# Designing a minibinder against a peptidase M24 domain

The target is a peptidase M24 domain-containing protein from the Terrabacteria group.

Target sequence: MRKNGATGSSFDTIVASGVSSSLPHGVASDKVLEKGDFVTLDFGAYYKGYCSDLTRTVSLGNPRDERLKEIYEIVLESQKHALAHIKPGMSGKEADALSRDLIEAKGYGDHFGHSLGHGIGLAIHEEPRLSKLSEDPLEPGMVVTVEPGIYIPNVGGVRIEDDVVITENGIELLTHSPKELLILE

Starting binder: RRRRRRERREFILIKIAAIILKLFEFGPSDEDIEKAQKRFKKKLKKAGFPTSTIRKLVAMFKSYVRKLRKR

Structure prediction before any mutation:
């Protein structure tokens, strides 16, 4: 995905699988896909001043490591929690904590090594950020991603990302792809 | 030692999943879903896949759509 979002449409899927899926923002390579791997699909597009961003993680066959299903459920729960509680006036740090605290309580805090989300759409750019370092409040009309992830070296990783608009009372989801684990057989 | 150029089954499954997950991004109508299925079939024909293979891949596409609609 381009940082400025100003290149037209990019439907090229960023594919990460097996060991590659353990890296945040993994990039597809000549790596061989194996049964039991998680595959992270990251879709980015730019249209008329808006970027859209969507990430889903799927399994190629039954997950080969029990930790994969576990971290999937934790990431999904943490994302749903953030979506249910993010509201205007909350700082980026407070929003980040909604998912991060849950992931940490489950023992995977060291494996969530990026911010919960960031602003999208405009050349207004890098703000707001949903990160440990952001004291800036979320304001109605802002568009941000909500994208917790857990990445275990040499095992795999999960990221689930949706775009939201901050509303007067909470958030409105802009992306609606199903989030339950899809096992491809 | 020769390299094979055909897509592995796993890669095809991932492409189908990507198309469908993207299709559902903004809440597709039944018409949107039907159009996507037809477009997928047309792409397979243009790529030169045998008719029997096209039928199998379209059936897989439809199966995954049903799974995602039921959640």
């Amino acid at each position: 995905m381009r940082k400025n979002g100003a290149t037209g449409s990019s439907f090229d899927t960023i594919v990460a699988s097996g060991v590659s899926s353990s890296l945040p923002h993994g990039v597809a390579s000549d790596k061989v896909l194996e049964k039991g791997d998680f595959v992270t699909l990251d879709f980015g597009a730019y249209y008329k001043g808006y970027c859209s961003d969507l990430t889903r993680t799927v399994s190629l066959g039954n997950p080969r490591d029990e930790r994969l299903k576990e971290i999937y459920e934790i990431v999904l729960e943490s994302q749903k929690h953030a979506l249910a509680h993010i509201k205007p006036g909350m700082s980026g740090k407070e929003a980040d904590a909604l998912s991060r605290d849950l992931i940490e309580a489950k023992g995977y805090g060291d494996h969530f090594g990026h911010s919960l989300g960031h602003g999208i759409g405009l050349a207004i750019h890098e703000e707001p950020r949903l990160s440990k370092l952001s004291e800036d409040p979320l304001e109605p009309g802002m568009v941000v991603t909500v994208e917790p992830g857990i990445y275990i070296p040499n095992v795999g990783g999960v990221r689930i990302e949706d775009d939201v608009v901050i509303t007067e009372n909470g958030i409105e989801l802009l992306t609606h792809s199903p989030k339950e684990l899809l096992i491809l057989e | 030692r020769r390299r094979r150029r055909r897509e592995r089954r796993e890669f095809i499954l991932i492409k189908i999943a990507a198309i469908i997950l993207k299709l559902f991004e903004f809440g597709p109508s039944d018409e949107d879903i039907e159009k996507a299925q037809k477009r997928f079939k047309k792409k397979l024909k243009k790529a030169g896949f045998p008719t029997s293979t096209i039928r199998k891949l379209v059936a897989m596409f439809k199966s995954y759509v049903r799974k995602l609609r039921k959640r």

All structures and outcomes here are computed predictions, and none comes from an assay.

## Along the binder's first helix

Does changing alanine 17 to leucine, leucine 21 to serine and leucine 68 to valine make a better binder?

Result: No, a far worse one is predicted, with no reliable pose. In the parent (the best design so far, here the start), Ala17 touches target Leu184, Leu21 meets target Phe43 and Arg56, and Leu68 covers target Pro178 and Leu182. Crowding at 17 or lost nonpolar surface at 21 could be responsible.

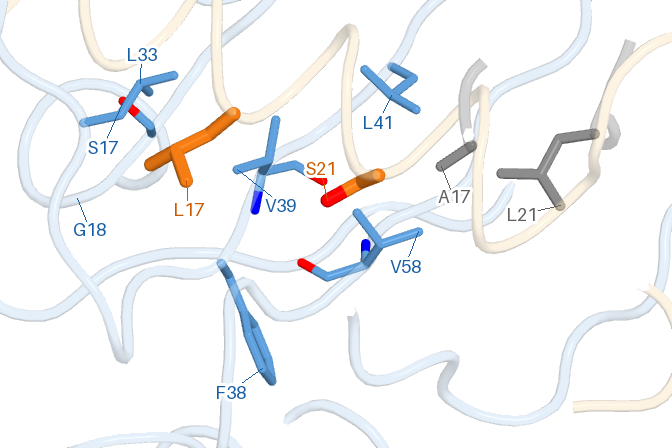
Leucine 21 to serine and alanine 17 to leucine, overlaid on the parent's pose near target Leu33, Val39 and Leu41, with old side chains gray, new ones orange and target residues blue. Only one of the repeated predictions is pictured each time, with dashes for its possible hydrogen bonds; the text counts only contacts that most of the models share.

Does a mutant with isoleucine 14 to valine, phenylalanine 26 to alanine and methionine 60 to lysine hold the target more tightly?

Result: Seemingly yes, by prediction, and it becomes the parent. As the binder shifts, Val14 keeps target Val39 and trades Leu33 for Leu60, while Ala26 gives up target Leu174. On the third helix, Lys60 hydrogen-bonds to the backbone of target Glu185, which methionine only grazed, and Lys67 reaches target Leu182.

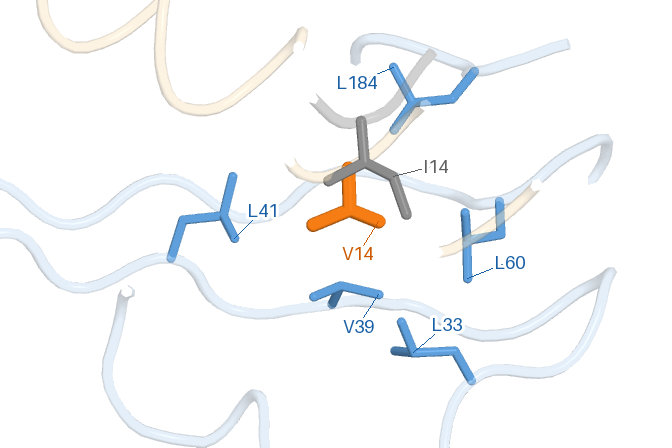
Isoleucine 14 to valine, beside target Leu33, Val39 and Leu60.

Do arginine 8 to alanine, alanine 17 to glutamate and glutamate 25 to arginine weaken or strengthen the association?

Result: They are predicted to weaken it greatly, leaving the placement uncertain. The parent's Arg8 bonds to the backbone of target Leu33, and its Glu25 to target Ser52, His176 and Ser177. Reversing the charge at 25 may upset those bonds, and a charge at 17 probably suits target Leu184 poorly.

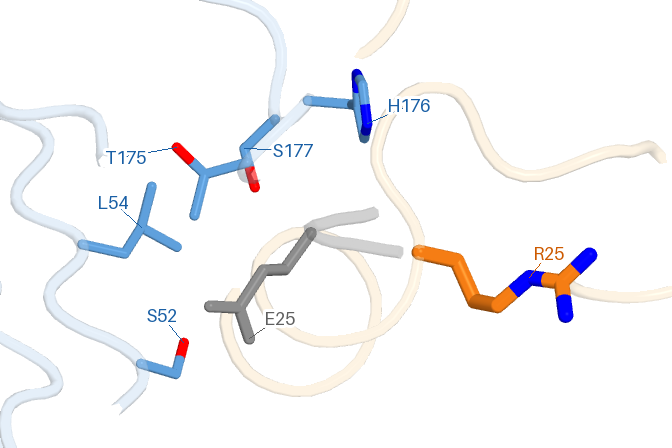
Glutamate 25 to arginine, overlaid on the parent's pose near target Ser52, His176 and Ser177.

Is the binder better with arginine 9 to lysine, glutamate 25 to tyrosine and lysine 43 to phenylalanine?

Result: No, it is predicted to be worse. Tyr25 keeps the glutamate's partners and adds target Tyr47. However, Phe43 on the second helix loses the lysine's contact with target Ile14, Lys9 no longer brushes target Glu185, and Lys67 leaves target Leu182 as the pose moves.

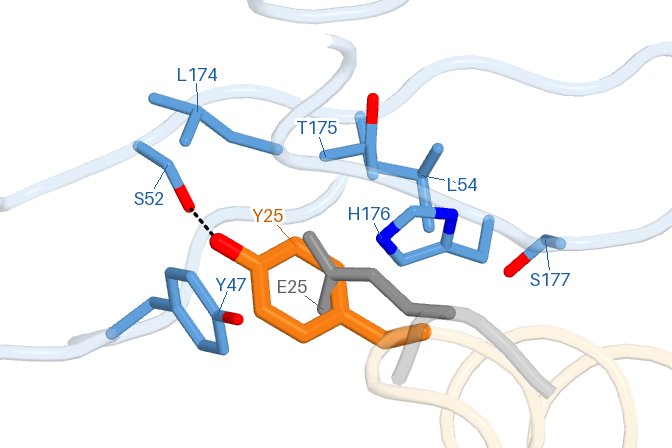
Glutamate 25 to tyrosine, among target Tyr47, Ser52, Leu54 and Thr175.

Do glutamate 10 to lysine, lysine 15 to leucine and alanine 18 to asparagine tighten the grip?

Result: Seemingly not; the predicted grip loosens sharply and no dependable complex emerges. In the parent, Glu10 rests on target Leu60, Lys15 forms a salt bridge with target Asp12, and Ala18 lies against target Phe43. Leucine cannot keep that bridge, and asparagine may be too large or polar beside the ring.

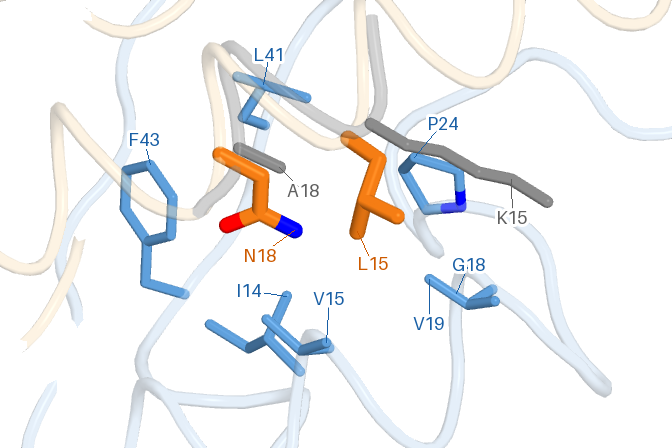
Alanine 18 to asparagine and lysine 15 to leucine, near target Val15, Leu41 and Phe43.

## Around target Phe43 and Pro178

Do phenylalanine 11 to valine, tyrosine 64 to isoleucine and leucine 68 to asparagine strengthen or weaken the association?

Result: Neither, in the prediction, so the parent stays. Val11 still touches target Leu33. Ile64 loses the tyrosine's bond to the backbone of target Glu185 but keeps Leu184 and picks up Leu182, which Asn68 releases. That exchange may balance out.

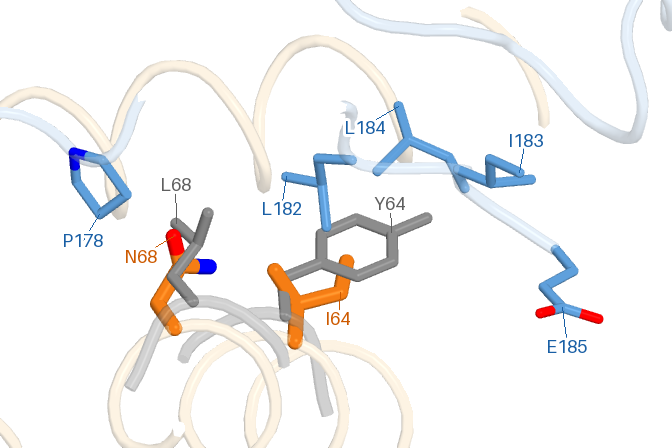
Tyrosine 64 to isoleucine and leucine 68 to asparagine, beside target Pro178, Leu182 and Leu184.

Do leucine 21 to phenylalanine, phenylalanine 24 to histidine and glutamate 25 to tyrosine improve the binder?

Result: No, the computed binder is worse. Phe21 extends beyond the leucine's reach to target Leu41, Val58, Pro178 and Leu182, and His24 stays on target Ser177 and Pro178. Tyr25 loses a backbone bond to target Ser177. The changes at 24 or 25 may outweigh the wider packing.

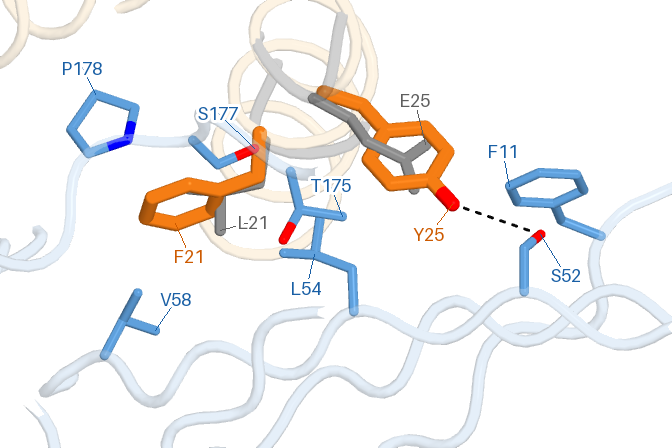
Leucine 21 to phenylalanine and glutamate 25 to tyrosine, near target Leu54, Val58 and Ser177.

Does a mutant with phenylalanine 11 to arginine, leucine 21 to phenylalanine and lysine 22 to glutamine hold on more tightly?

Result: Seemingly yes; its predicted hold is firmer, and it is the new parent. Arg11 and Gln22 retain target Leu33 and Phe43, respectively. Phe21 again spreads onto target Leu41, Val58 and Leu182, while Glu25 leaves target Ser52 and bonds to the backbone of His176 and Ser177. An aromatic ring plausibly fills this broad nonpolar patch better, though it is not tested alone.

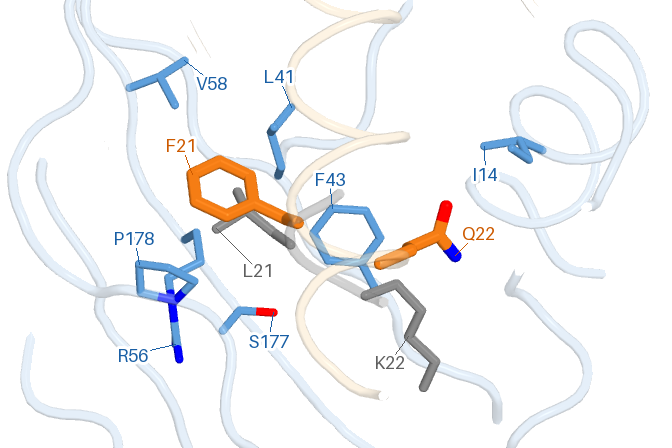
Leucine 21 to phenylalanine and lysine 22 to glutamine, by target Leu41, Phe43, Arg56 and Val58.

Is the association weakened or strengthened by leucine 23 to histidine, alanine 26 to threonine and leucine 68 to isoleucine?

Result: Greatly weakened, as modelled. Positions 23 and 26 have no lasting target contact before or after. The pose shifts, and Ile68 keeps target Pro178 but loses Leu182. Asn68 lost the same contact in a mutant that fared no worse, so the contacts do not explain this drop.

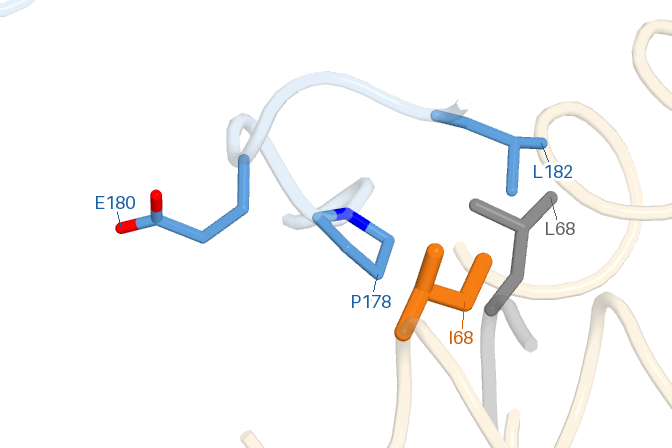
Leucine 68 to isoleucine, beside target Pro178, Glu180 and Leu182.

Do leucine 23 to phenylalanine, glutamate 25 to lysine and arginine 39 to tyrosine make a better binder?

Result: No, the prediction is far worse. Phe23 gains target Pro178, and Tyr39 loses only a glancing touch. Lys25, however, abandons target Leu54 and the Thr175 to Ser177 loop, and the first helix slips off target Val32 and Leu60. Lysine cannot accept hydrogen bonds as glutamate does, which may explain the slippage.

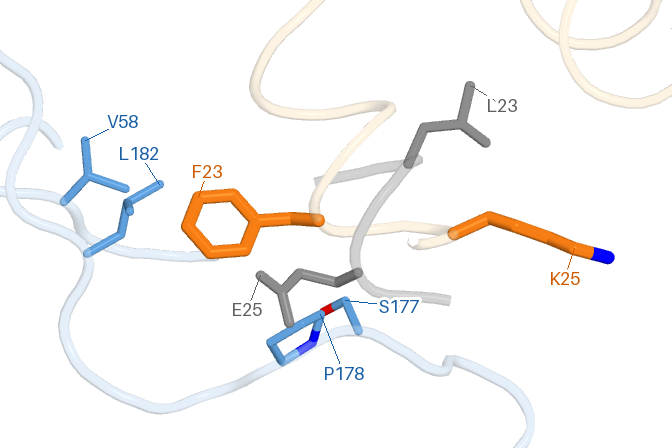
Glutamate 25 to lysine and leucine 23 to phenylalanine, with the parent overlaid on the new pose near target Ser177 and Pro178.

## The ends of the first helix and target Leu184

Do glutamate 7 to aspartate, arginine 11 to alanine and phenylalanine 24 to tryptophan give a tighter hold?

Result: Seemingly not; the predicted grip stays similar and the parent is kept. The shorter Asp7 and Ala11 now only skim target Val32 and Leu33. Trp24 adds target Ser177 to Pro178, and Arg71 settles on target Glu180. Either these gains offset the losses, or the contacts at 7 and 11 matter little.

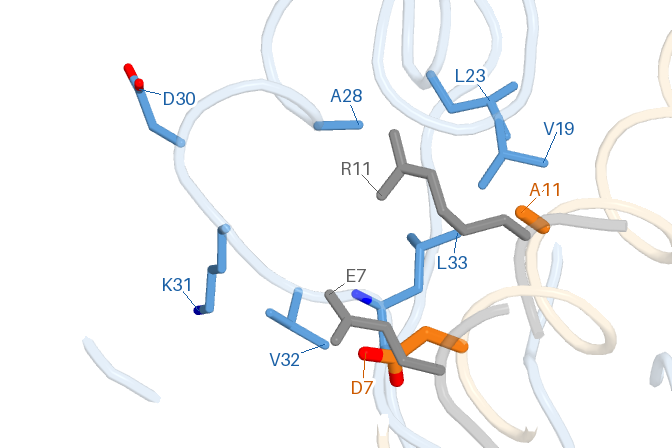
Arginine 11 to alanine and glutamate 7 to aspartate, near target Val32 and Leu33.

Do arginine 11 to tyrosine, glutamate 25 to tyrosine and alanine 26 to glutamine weaken or strengthen the association?

Result: They weaken it in the prediction. Tyr11 adds target Leu23 and Gln26 reaches target Tyr47. Tyr25 bonds to target Ser52 but forfeits the glutamate's bonds to Ser177. Each mutant with Tyr25 has lost ground, suggesting that this loop prefers a carboxylate.

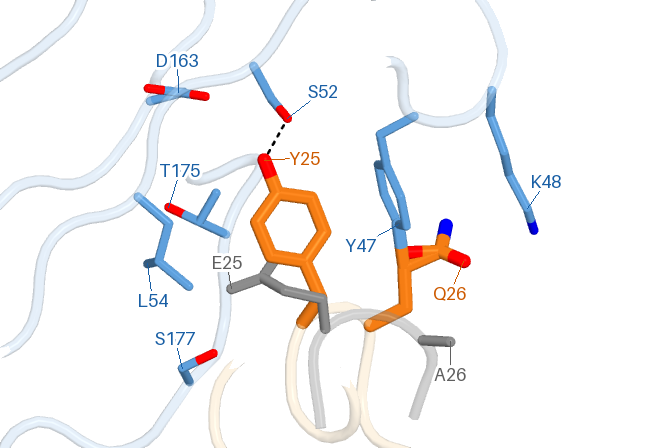
Glutamate 25 to tyrosine and alanine 26 to glutamine, near target Tyr47, Ser52 and Ser177.

Is the binder improved by leucine 13 to asparagine, alanine 17 to lysine and alanine 18 to valine?

Result: No, it is predicted to be far worse and cannot be placed with confidence. The parent's Leu13 and Ala17 share target Leu184, and its Ala18 meets target Phe43. Polar groups at 13 and 17 probably suit that leucine badly, and enlarging either alanine could push the helix away.

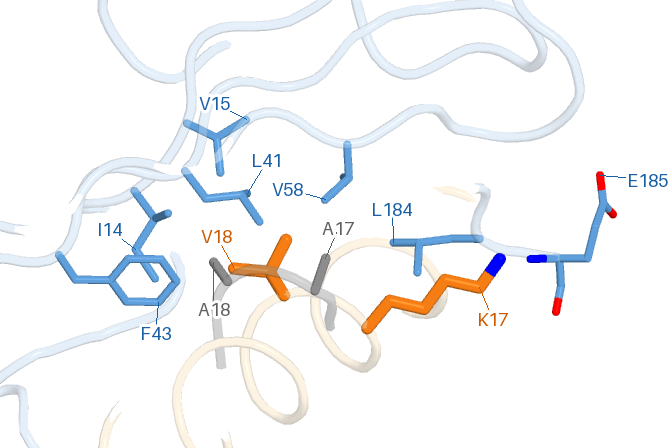
Alanine 17 to lysine and alanine 18 to valine, near target Leu41, Phe43 and Leu184.

Does a mutant with glutamate 10 to tyrosine, leucine 13 to methionine and arginine 71 to glutamine grip more tightly?

Result: Seemingly yes, as computed, and it takes over as parent. Tyr10 keeps target Leu60 and adds Leu33, Glu34 and Lys35. Met13 extends from target Leu184 to Glu185. Where the arginine hardly reached target Glu180, Gln71 bonds to the backbone there and at Lys179. All three broaden their contacts, so any could contribute.

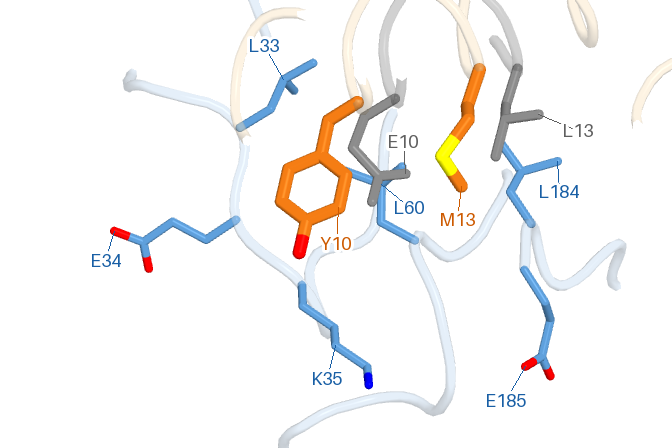
Glutamate 10 to tyrosine and leucine 13 to methionine, by target Leu33, Lys35, Leu60 and Leu184.

## The first helix across the target's strands

Do glutamate 7 to methionine, arginine 11 to tryptophan and phenylalanine 21 to glutamine strengthen or weaken the association?

Result: They are expected to weaken it. Met7 loses a bond to the backbone of target Leu33, while Trp11 adds target Leu23. Gln21 retains target Phe43 and Arg56 and bonds to Ser177, but lets go of Leu41, Val58 and Leu182. A polar amide is probably a poor replacement for the ring on this nonpolar surface.

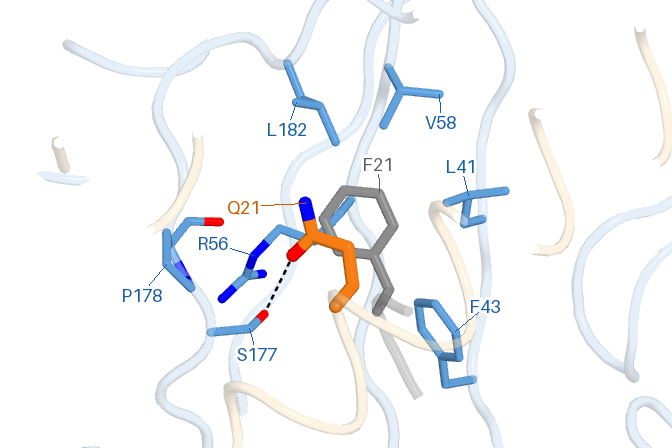
Phenylalanine 21 to glutamine, among target Leu41, Phe43, Val58 and Leu182.

Do tyrosine 10 to aspartate, alanine 18 to arginine and phenylalanine 21 to leucine make the binder better?

Result: No, far worse by prediction, with no trustworthy pose. Aspartate is likely too short to span target Leu33 and Leu60 as Tyr10 does. Earlier parents docked with Leu21, so suspicion falls more on Asp10 and on bulky Arg18 facing target Phe43.

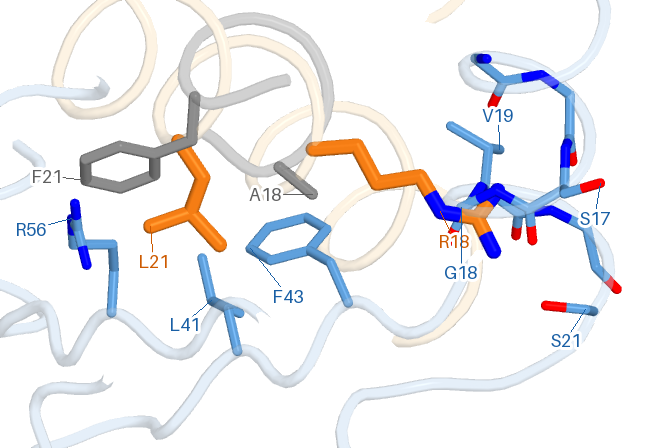
Phenylalanine 21 to leucine and alanine 18 to arginine, overlaid on the parent's pose near target Leu41, Phe43 and Arg56.

Do methionine 13 to threonine, alanine 17 to leucine and lysine 43 to methionine tighten the hold?

Result: Seemingly not; the modelled hold is much looser. Thr13 drops target Glu185, and position 43 has no stable contact either way. Leu17 adds target Leu182 to Leu184, but the binder moves: Phe21 leaves Leu182 and Val14 leaves target Val39. The larger side chain at 17 may wedge the helix out of place.

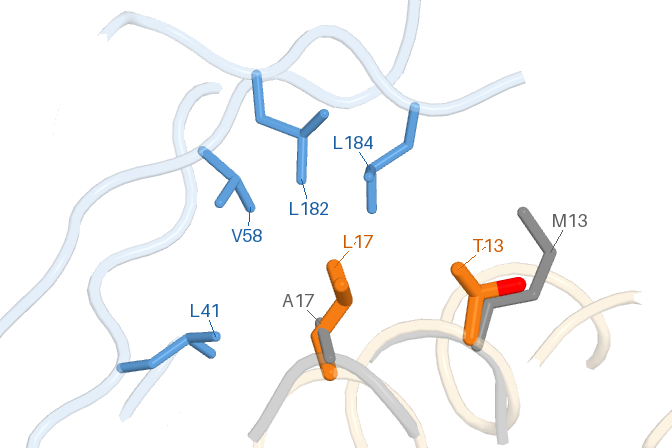
Alanine 17 to leucine and methionine 13 to threonine, with the parent overlaid on the new pose near target Leu182 and Leu184.

Do glutamate 7 to glutamine, lysine 15 to glutamine and threonine 53 to glutamate weaken or strengthen the association?

Result: They are predicted to strengthen it, and the mutations are kept. Gln7 preserves the bond to the backbone of target Leu33 and leans on that residue instead of Val32, while Tyr10 loses target Lys35. Positions 15 and 53 make no persistent contact before or after, so the contacts leave the gain unexplained.

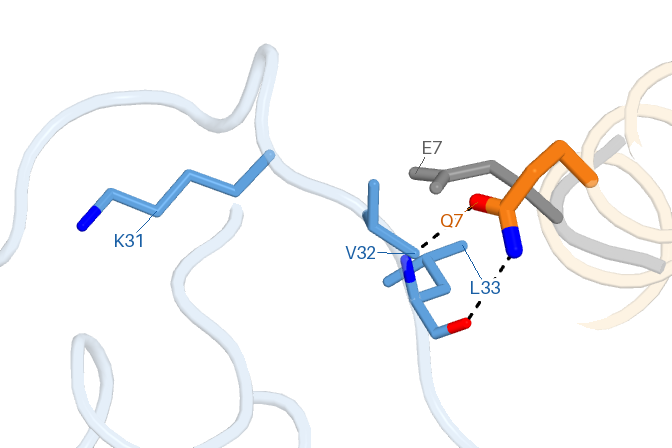
Glutamate 7 to glutamine, with the parent overlaid on the new pose near target Lys31, Val32 and Leu33.

## What this target wants from a binder

That last mutant is the best design overall, with a confidently modelled interface and a prediction far better than the start's.

Final binder: RRRRRRQRRYRIMVQIAAIIFQLFEAGPSDEDIEKAQKRFKKKLKKAGFPTSEIRKLVAKFKSYVRKLRKQ

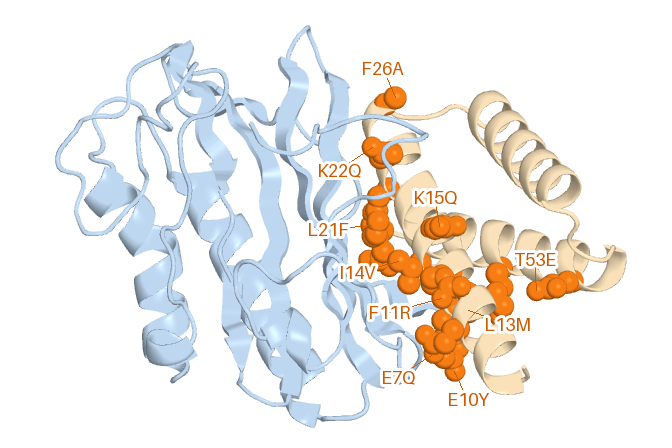
The final complex, with the target pale blue, the binder pale orange and side chains that differ from the start as orange spheres.

Because mutations come in groups, these preferences are inferences. The predictions favor a first helix lying close against the target's nonpolar strands, with an aromatic Phe21 over target Leu41, Phe43, Val58 and Leu182. Small alanines suit positions 17 and 18, facing target Leu184 and Phe43. Tyr10, Met13 and Val14 extend the packing over target Leu33, Leu60, Leu184 and Val39, while position 11 tolerates varied side chains.

At the edges, the predictions favor polar anchors: Glu25 bonded to target His176 and Ser177, Gln7 to the backbone of target Leu33, and Lys60, Tyr64 and Lys67 around target Glu185. Phe24 and Leu68 cover target Pro178.

They argue against larger or charged residues at 17 and 18, small or polar ones at 21, and tyrosine or a positive charge at 25. Every mutant carrying one of these is predicted to bind less well than its parent.